# A minibinder on the helical face of a DNA methyltransferase

The starting design is a 91-residue minibinder that lays its second and third helices against a largely helical surface of its target, an adenine-specific, site-specific DNA methyltransferase from Nitrosopumilales. Nothing here is measured; every structure and every effect on binding is computed.

Target sequence: MEITPEDTNELENLLTIATDQIPRYFNLINSAKQDWQIKDINEFVFGMVFEKYIHDSGQYLSNKIIDNNQPNTIESKMESYNAGIDVFTNKVPEIKRTIQEASL

Starting binder sequence: SKLERLKALNDEVKAYVSKTPSPVRRKFYQDFVDPVEKIVKIYEADPNSDDADYPAALARLFAGLFADLVPDPTIAEKVKEIARIIAELLS

On binder helix 2, V24, R25, F28 and Y29 gather around target M78, while V24 and F28 make backbone hydrogen bonds with target N82. Salt bridges flank this patch, joining binder R25 to target E75 and binder K27 to target D86. On helix 3, binder L61, F62, L65 and L69 cover a nonpolar strip formed by target F50, I85, Y81 and M78. Earlier in that helix, binder Y54 meets target K96, and binder A57 rests against target E43 and F46.

## The acidic rims and the strip between them

Consider S22R, which is predicted to worsen binding. Binder S22 lies in a loop and only grazes target E75. An arginine might seem a natural partner for that glutamate, but the variant cannot be placed reliably on the target, so the cause of the loss is unclear. The starting design remains the parent, the best design so far and the basis of the next trial.

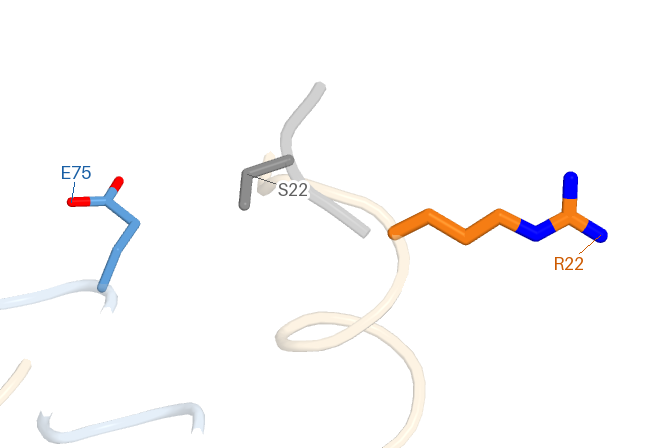
S22R laid onto the parent's pose near target E75, with the old side chain in gray, the new one in orange and the target's residue in blue. Dashes in these pictures mark polar contacts in a single prediction; a bond that most other predictions lack is treated as absent in the text.

For the binder in complex with the target, L65Y is computed to be an affinity-reducing mutation. Binder L65 sits against target F50 and Y81, whereas the tyrosine variant has no dependable bound structure. A larger side chain with a polar tip may suit this aromatic surface less well. Leucine stays.

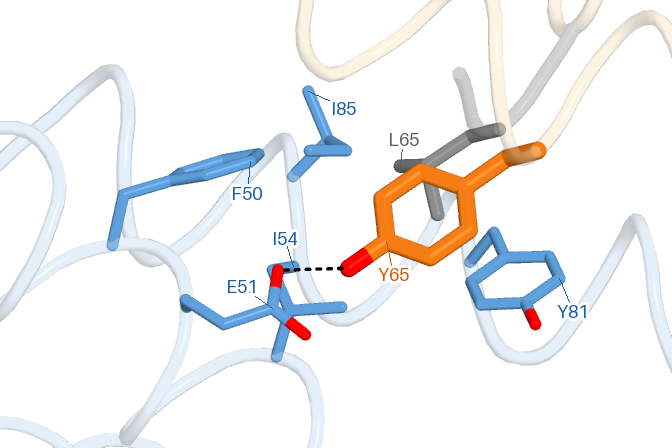
L65Y among target F50, E51, I54, Y81 and I85.

Against the parent, the D53G variant wins on predicted affinity by a wide margin. Position 53 of binder helix 3 makes only glancing contact with target E43, as aspartate or as glycine, so no new interaction accounts for the gain. Removing the side chain may ease the approach to this rim, and it also takes a negative charge away from target D40 and E43. D53G is carried forward.

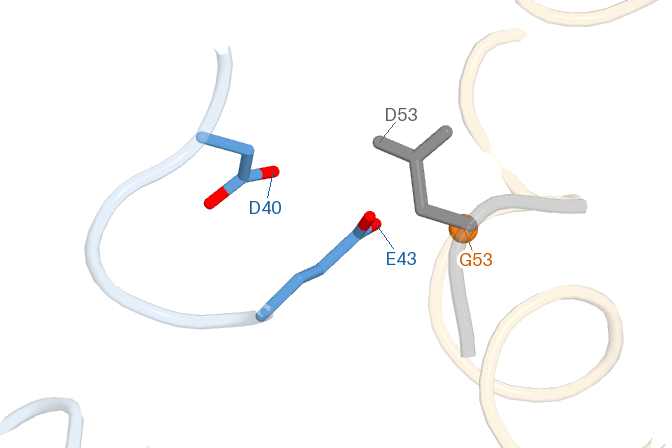
D53G beside target D40 and E43.

## Around target M78, Y81 and F50

Bearing L69Y, the binder is expected to bind far less strongly. Binder L69 touches both M78 and Y81 of the target, but tyrosine keeps only M78. Binder Y29 also loses its hold on M78, and binder D31 moves away from the like charge of target D86. The bulky ring appears to unsettle the neighbouring helix, at a cost that any relief of repulsion fails to repay. The mutation is dropped.

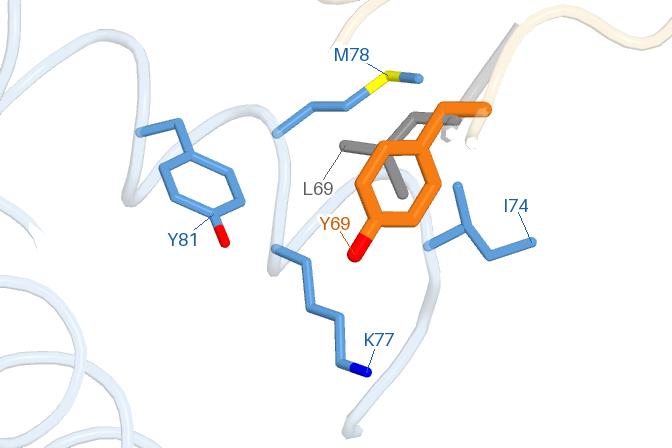
L69Y with target I74, K77, M78 and Y81.

Against the target, the Y29K variant is predicted to perform far worse than the parent. Binder Y29 leans on target M78 from helix 2, and with lysine there the binding geometry becomes uncertain. Methionine generally packs well against aromatic rings, and a flexible, charged chain is probably a poor replacement. Tyrosine is retained.

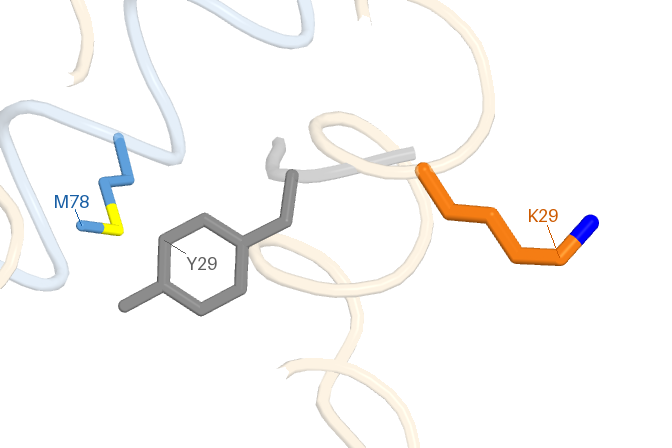
Y29K laid onto the parent's pose beside target M78.

Modelled binding after F28I is sharply reduced. Binder F28 spans target M78 and Y81 and makes a backbone hydrogen bond with target N82; the isoleucine variant yields no trustworthy complex. Isoleucine is also nonpolar, which suggests that the site needs the reach and flat face of the ring. The parent is unchanged.

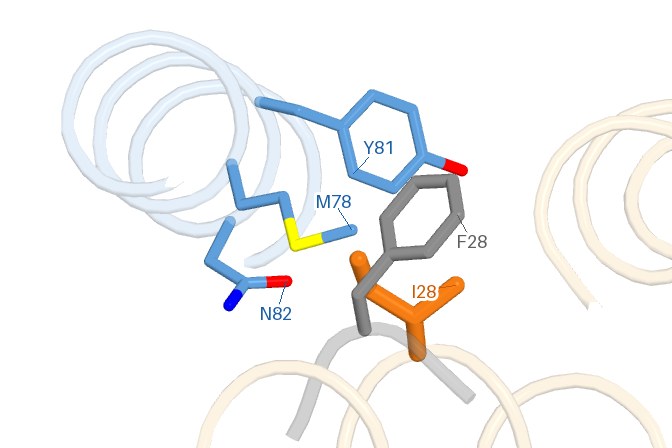
F28I with target M78, Y81 and N82.

Consider next L69I, which is expected to worsen binding greatly. Binder L69 lies across target M78 and Y81, yet its isomer leaves the complex poorly defined. Isoleucine has the same volume but branches closer to the backbone and is less at home in a helix. Together with L69Y, this points to a need for leucine's particular shape, and leucine is kept.

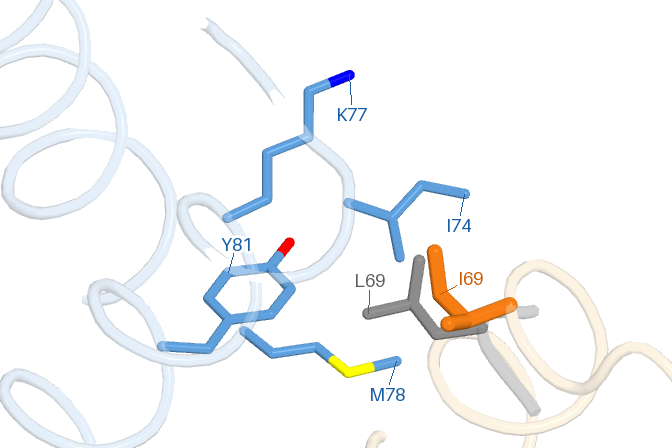
L69I with target I74, K77, M78 and Y81.

In the computed complex, F62N is a strongly affinity-reducing mutation. Binder F62 reaches from helix 3 to target F50 and I85, and no convincing arrangement emerges with asparagine in its place. A short polar amide would presumably leave these nonpolar residues poorly covered. The mutation is set aside.

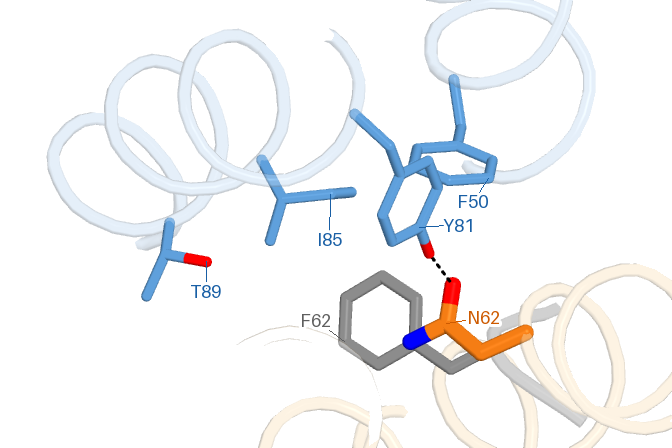
F62N among target F50, Y81, I85 and T89.

Against the parent, F28K loses heavily on predicted affinity. The ring that rests on target M78 and Y81 is again removed, and again the binder's placement is uncertain. Lysine has more reach than isoleucine, but it brings a charge and no flat surface. Both results suggest that binder position 28 calls for an aromatic side chain, and phenylalanine remains.

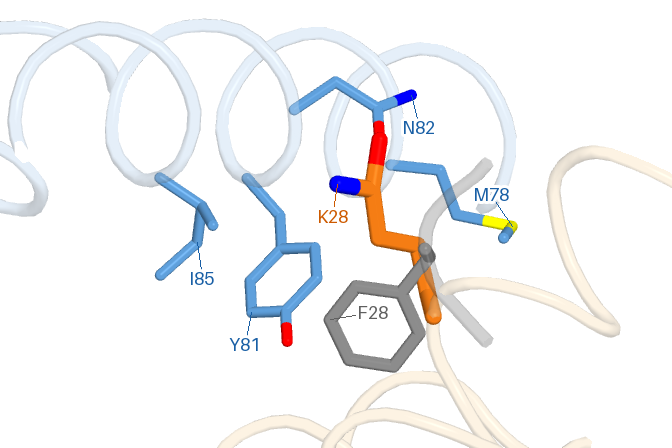
F28K with target M78, Y81, N82 and I85.

Bearing L65Y, this time on the D53G parent, the binder is again predicted to bind less strongly. Here the tyrosine can be placed: it keeps leucine's contacts with target F50 and Y81, reaches target I54 and forms a hydrogen bond with target E51. These contacts do not explain the loss, although crowding or the cost of taking the hydroxyl out of water could contribute. Added contacts need not make a better design, and leucine stays.

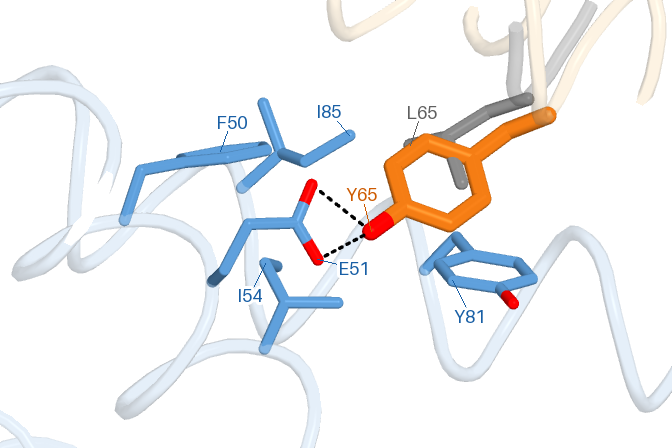
L65Y with target F50, E51, I54, Y81 and I85.

## Target D40, E43 and the flanks of the strip

Against the target, the L90R variant is modelled to perform better than the parent. Binder L90, on helix 4, has no consistent contact with the target. Arginine forms salt bridges with target D40 and E43, and this pairing of a long, basic side chain with an acidic rim is the likely source of the gain. The parent becomes D53G+L90R.

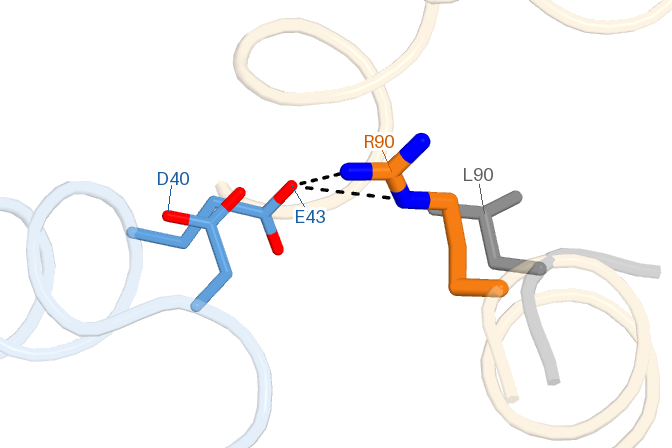
L90R beside target D40 and E43.

Predicted binding after L61V is about unchanged. In this parent, binder L61 lies over target F46, G47 and F50, while the shorter valine meets target F50 and E51. Binder L58 gains contact with target F50, binder R60 forms a salt bridge with target E51, and binder S91 makes a backbone hydrogen bond with target K39. Meanwhile binder D31, A57 and L65 lose target I85, F46 and F50, respectively. The gains and losses seem to cancel, and the parent stands.

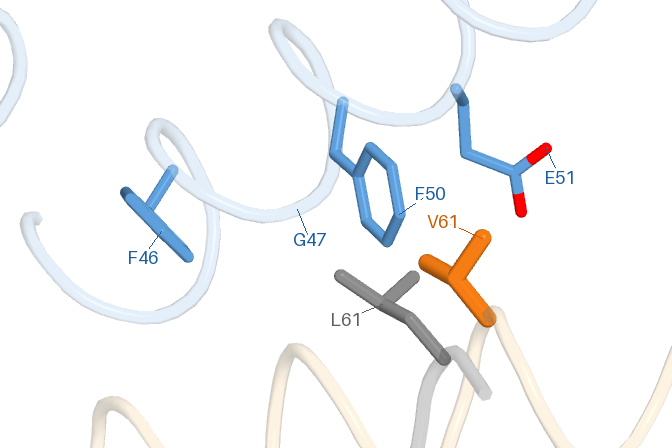
L61V with target F46, G47, F50 and E51.

Consider V24T, which is computed to leave binding much as it is. Threonine has nearly the shape of valine, and on binder helix 2 it preserves both the packing against target M78 and E79 and the backbone hydrogen bond with target N82. Elsewhere, binder L61 picks up target E51 as binder L65 releases target F50. Shape may matter more than polarity here, but the mutation brings no clear benefit and is not kept.

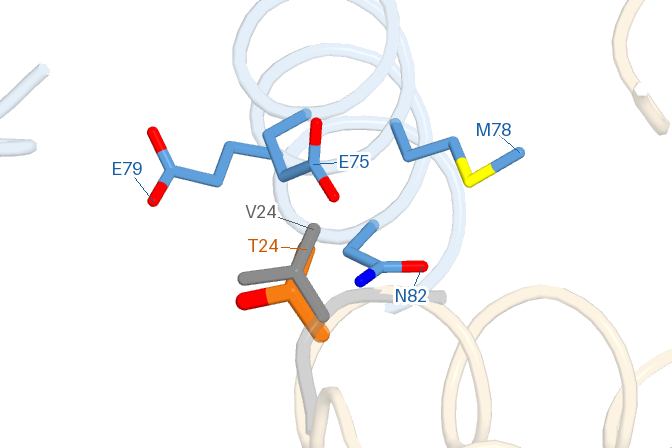
V24T with target E75, M78, E79 and N82.

For the bound design, G53N is a predicted affinity-reducing mutation. Glycine only brushes target E43, and asparagine does little more with target D40 and E43. Farther along helix 3, binder L61 loses target G47 and binder L65 loses target F50. Since asparagine is neutral, charge alone seems unlikely to explain the preference for glycine; a side chain here may shift how the helix sits. Glycine is retained.

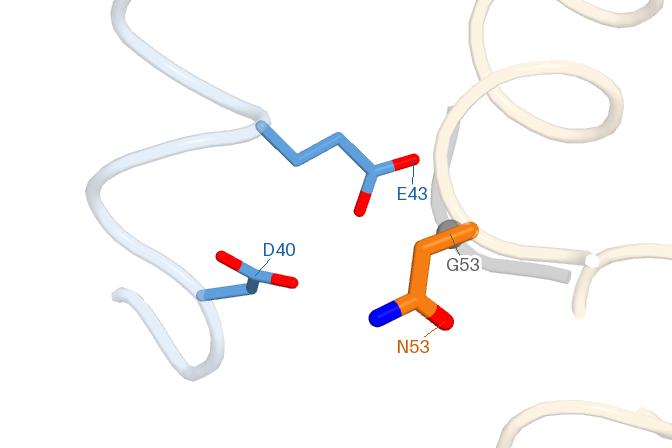
G53N beside target D40 and E43.

Against the parent, G53H also loses on computed affinity. Histidine makes a hydrogen bond with target D40 that glycine lacks, but binder L61 and L65 again part from target G47 and F50, respectively. Aspartate, asparagine and histidine all fare worse than glycine, which supports the idea that this position needs clearance more than a polar partner. The parent keeps G53.

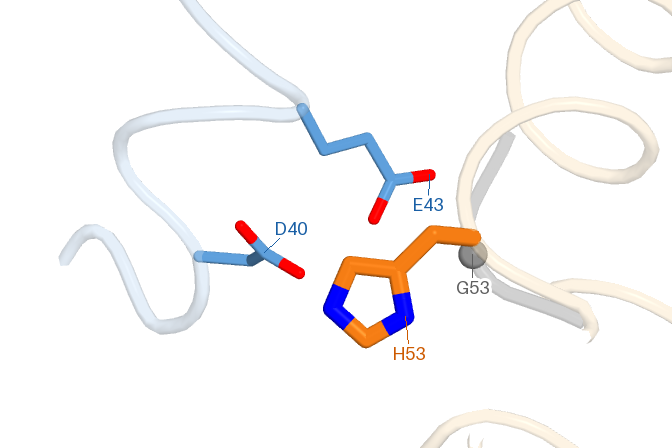
G53H beside target D40 and E43.

## The surfaces by target F50 and E75

Bearing L58F, the binder is predicted to bind far more strongly. Binder L58, on helix 3, touches only target F46, whereas phenylalanine reaches target F50, I85 and F88. Binder Y54 also settles against target N42 and E43, while binder D31, A57 and F62 give up target I85, F46 and F50, respectively. The ring probably fills a nonpolar hollow between the target's helices that leucine leaves partly empty. L58F joins the parent.

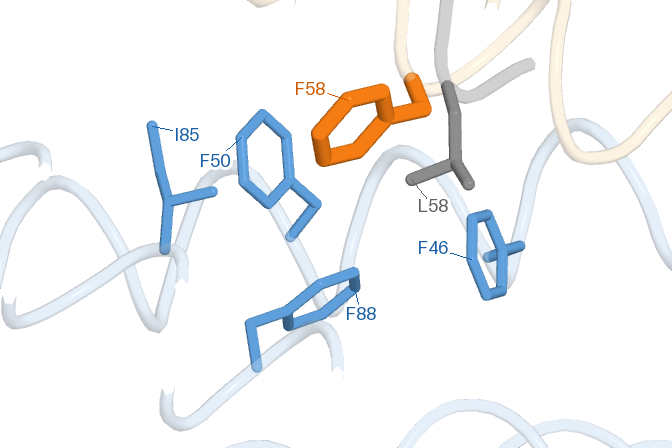
L58F among target F46, F50, I85 and F88.

Against the target, the L61G variant is expected to perform on par with the parent. Binder L61 now covers target G47 and F50, and glycine merely skims target F50 and E51. Binder L65 gains target I54, and binder R90 packs against target E43 as binder Y54 leaves it. These adjustments may compensate for the missing side chain. As with L61V, position 61 appears tolerant, and the parent is left as it is.

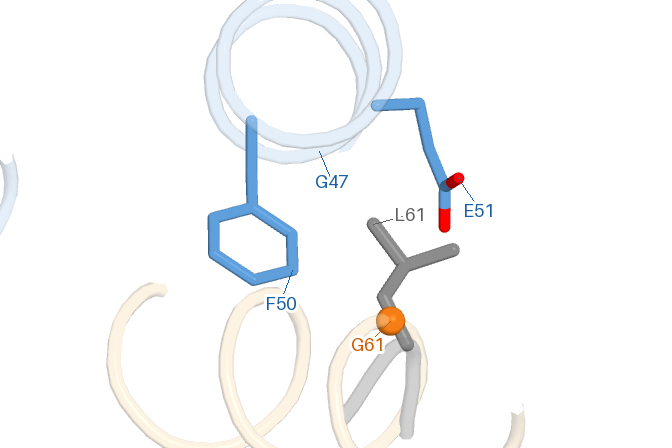
L61G with target G47, F50 and E51.

Computed binding after R25Q is essentially unchanged. Binder R25 lies along target I74, E75 and M78 and forms a salt bridge with E75. Glutamine keeps the M78 contact and offers E75 a hydrogen bond, which may be an adequate substitute. Elsewhere, binder K38 approaches the like charge of target K96, and binder F58 loses target I85, with no evident net cost. Arginine stays.

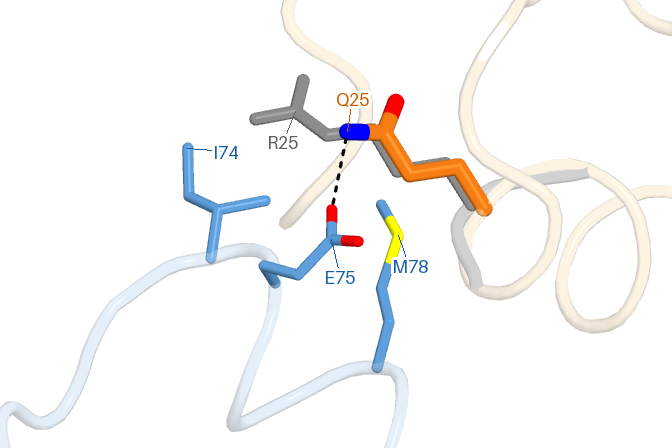
R25Q with target I74, E75 and M78.

## The interface as a whole

The best design of the series is D53G+L58F+L90R. Its predicted binding is far better than that of the starting design, and its interface is modelled with confidence.

Final binder sequence: SKLERLKALNDEVKAYVSKTPSPVRRKFYQDFVDPVEKIVKIYEADPNSDDAGYPAAFARLFAGLFADLVPDPTIAEKVKEIARIIAELRS

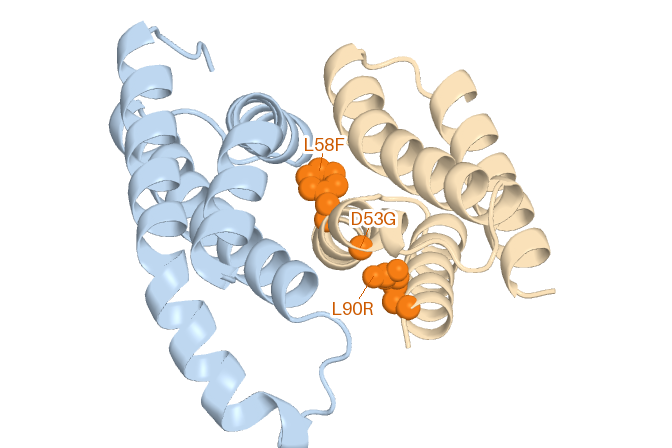
The final complex, with the target in pale blue, the binder in pale orange and the changes D53G+L58F+L90R as orange spheres.

The predictions favor a closely fitted nonpolar centre. On binder helix 2, this means aromatic rings at positions 28 and 29 against target M78, with F28 also meeting target Y81. On helix 3, it means phenylalanine at 58 for target F50, I85 and F88, phenylalanine at 62 beside target I85, and leucines at 65 and 69 against target Y81. At the acidic rim of target D40 and E43, they favor glycine at binder position 53 and arginine at 90. Binder positions 24, 25 and 61 accept the replacements tried with little predicted effect.

The predictions weigh against lysine at binder position 28 or 29, asparagine at 62, isoleucine at 28 or 69, tyrosine at 65 or 69, and arginine at 22. They also disfavor an acidic or polar side chain at 53, even one that gains a hydrogen bond.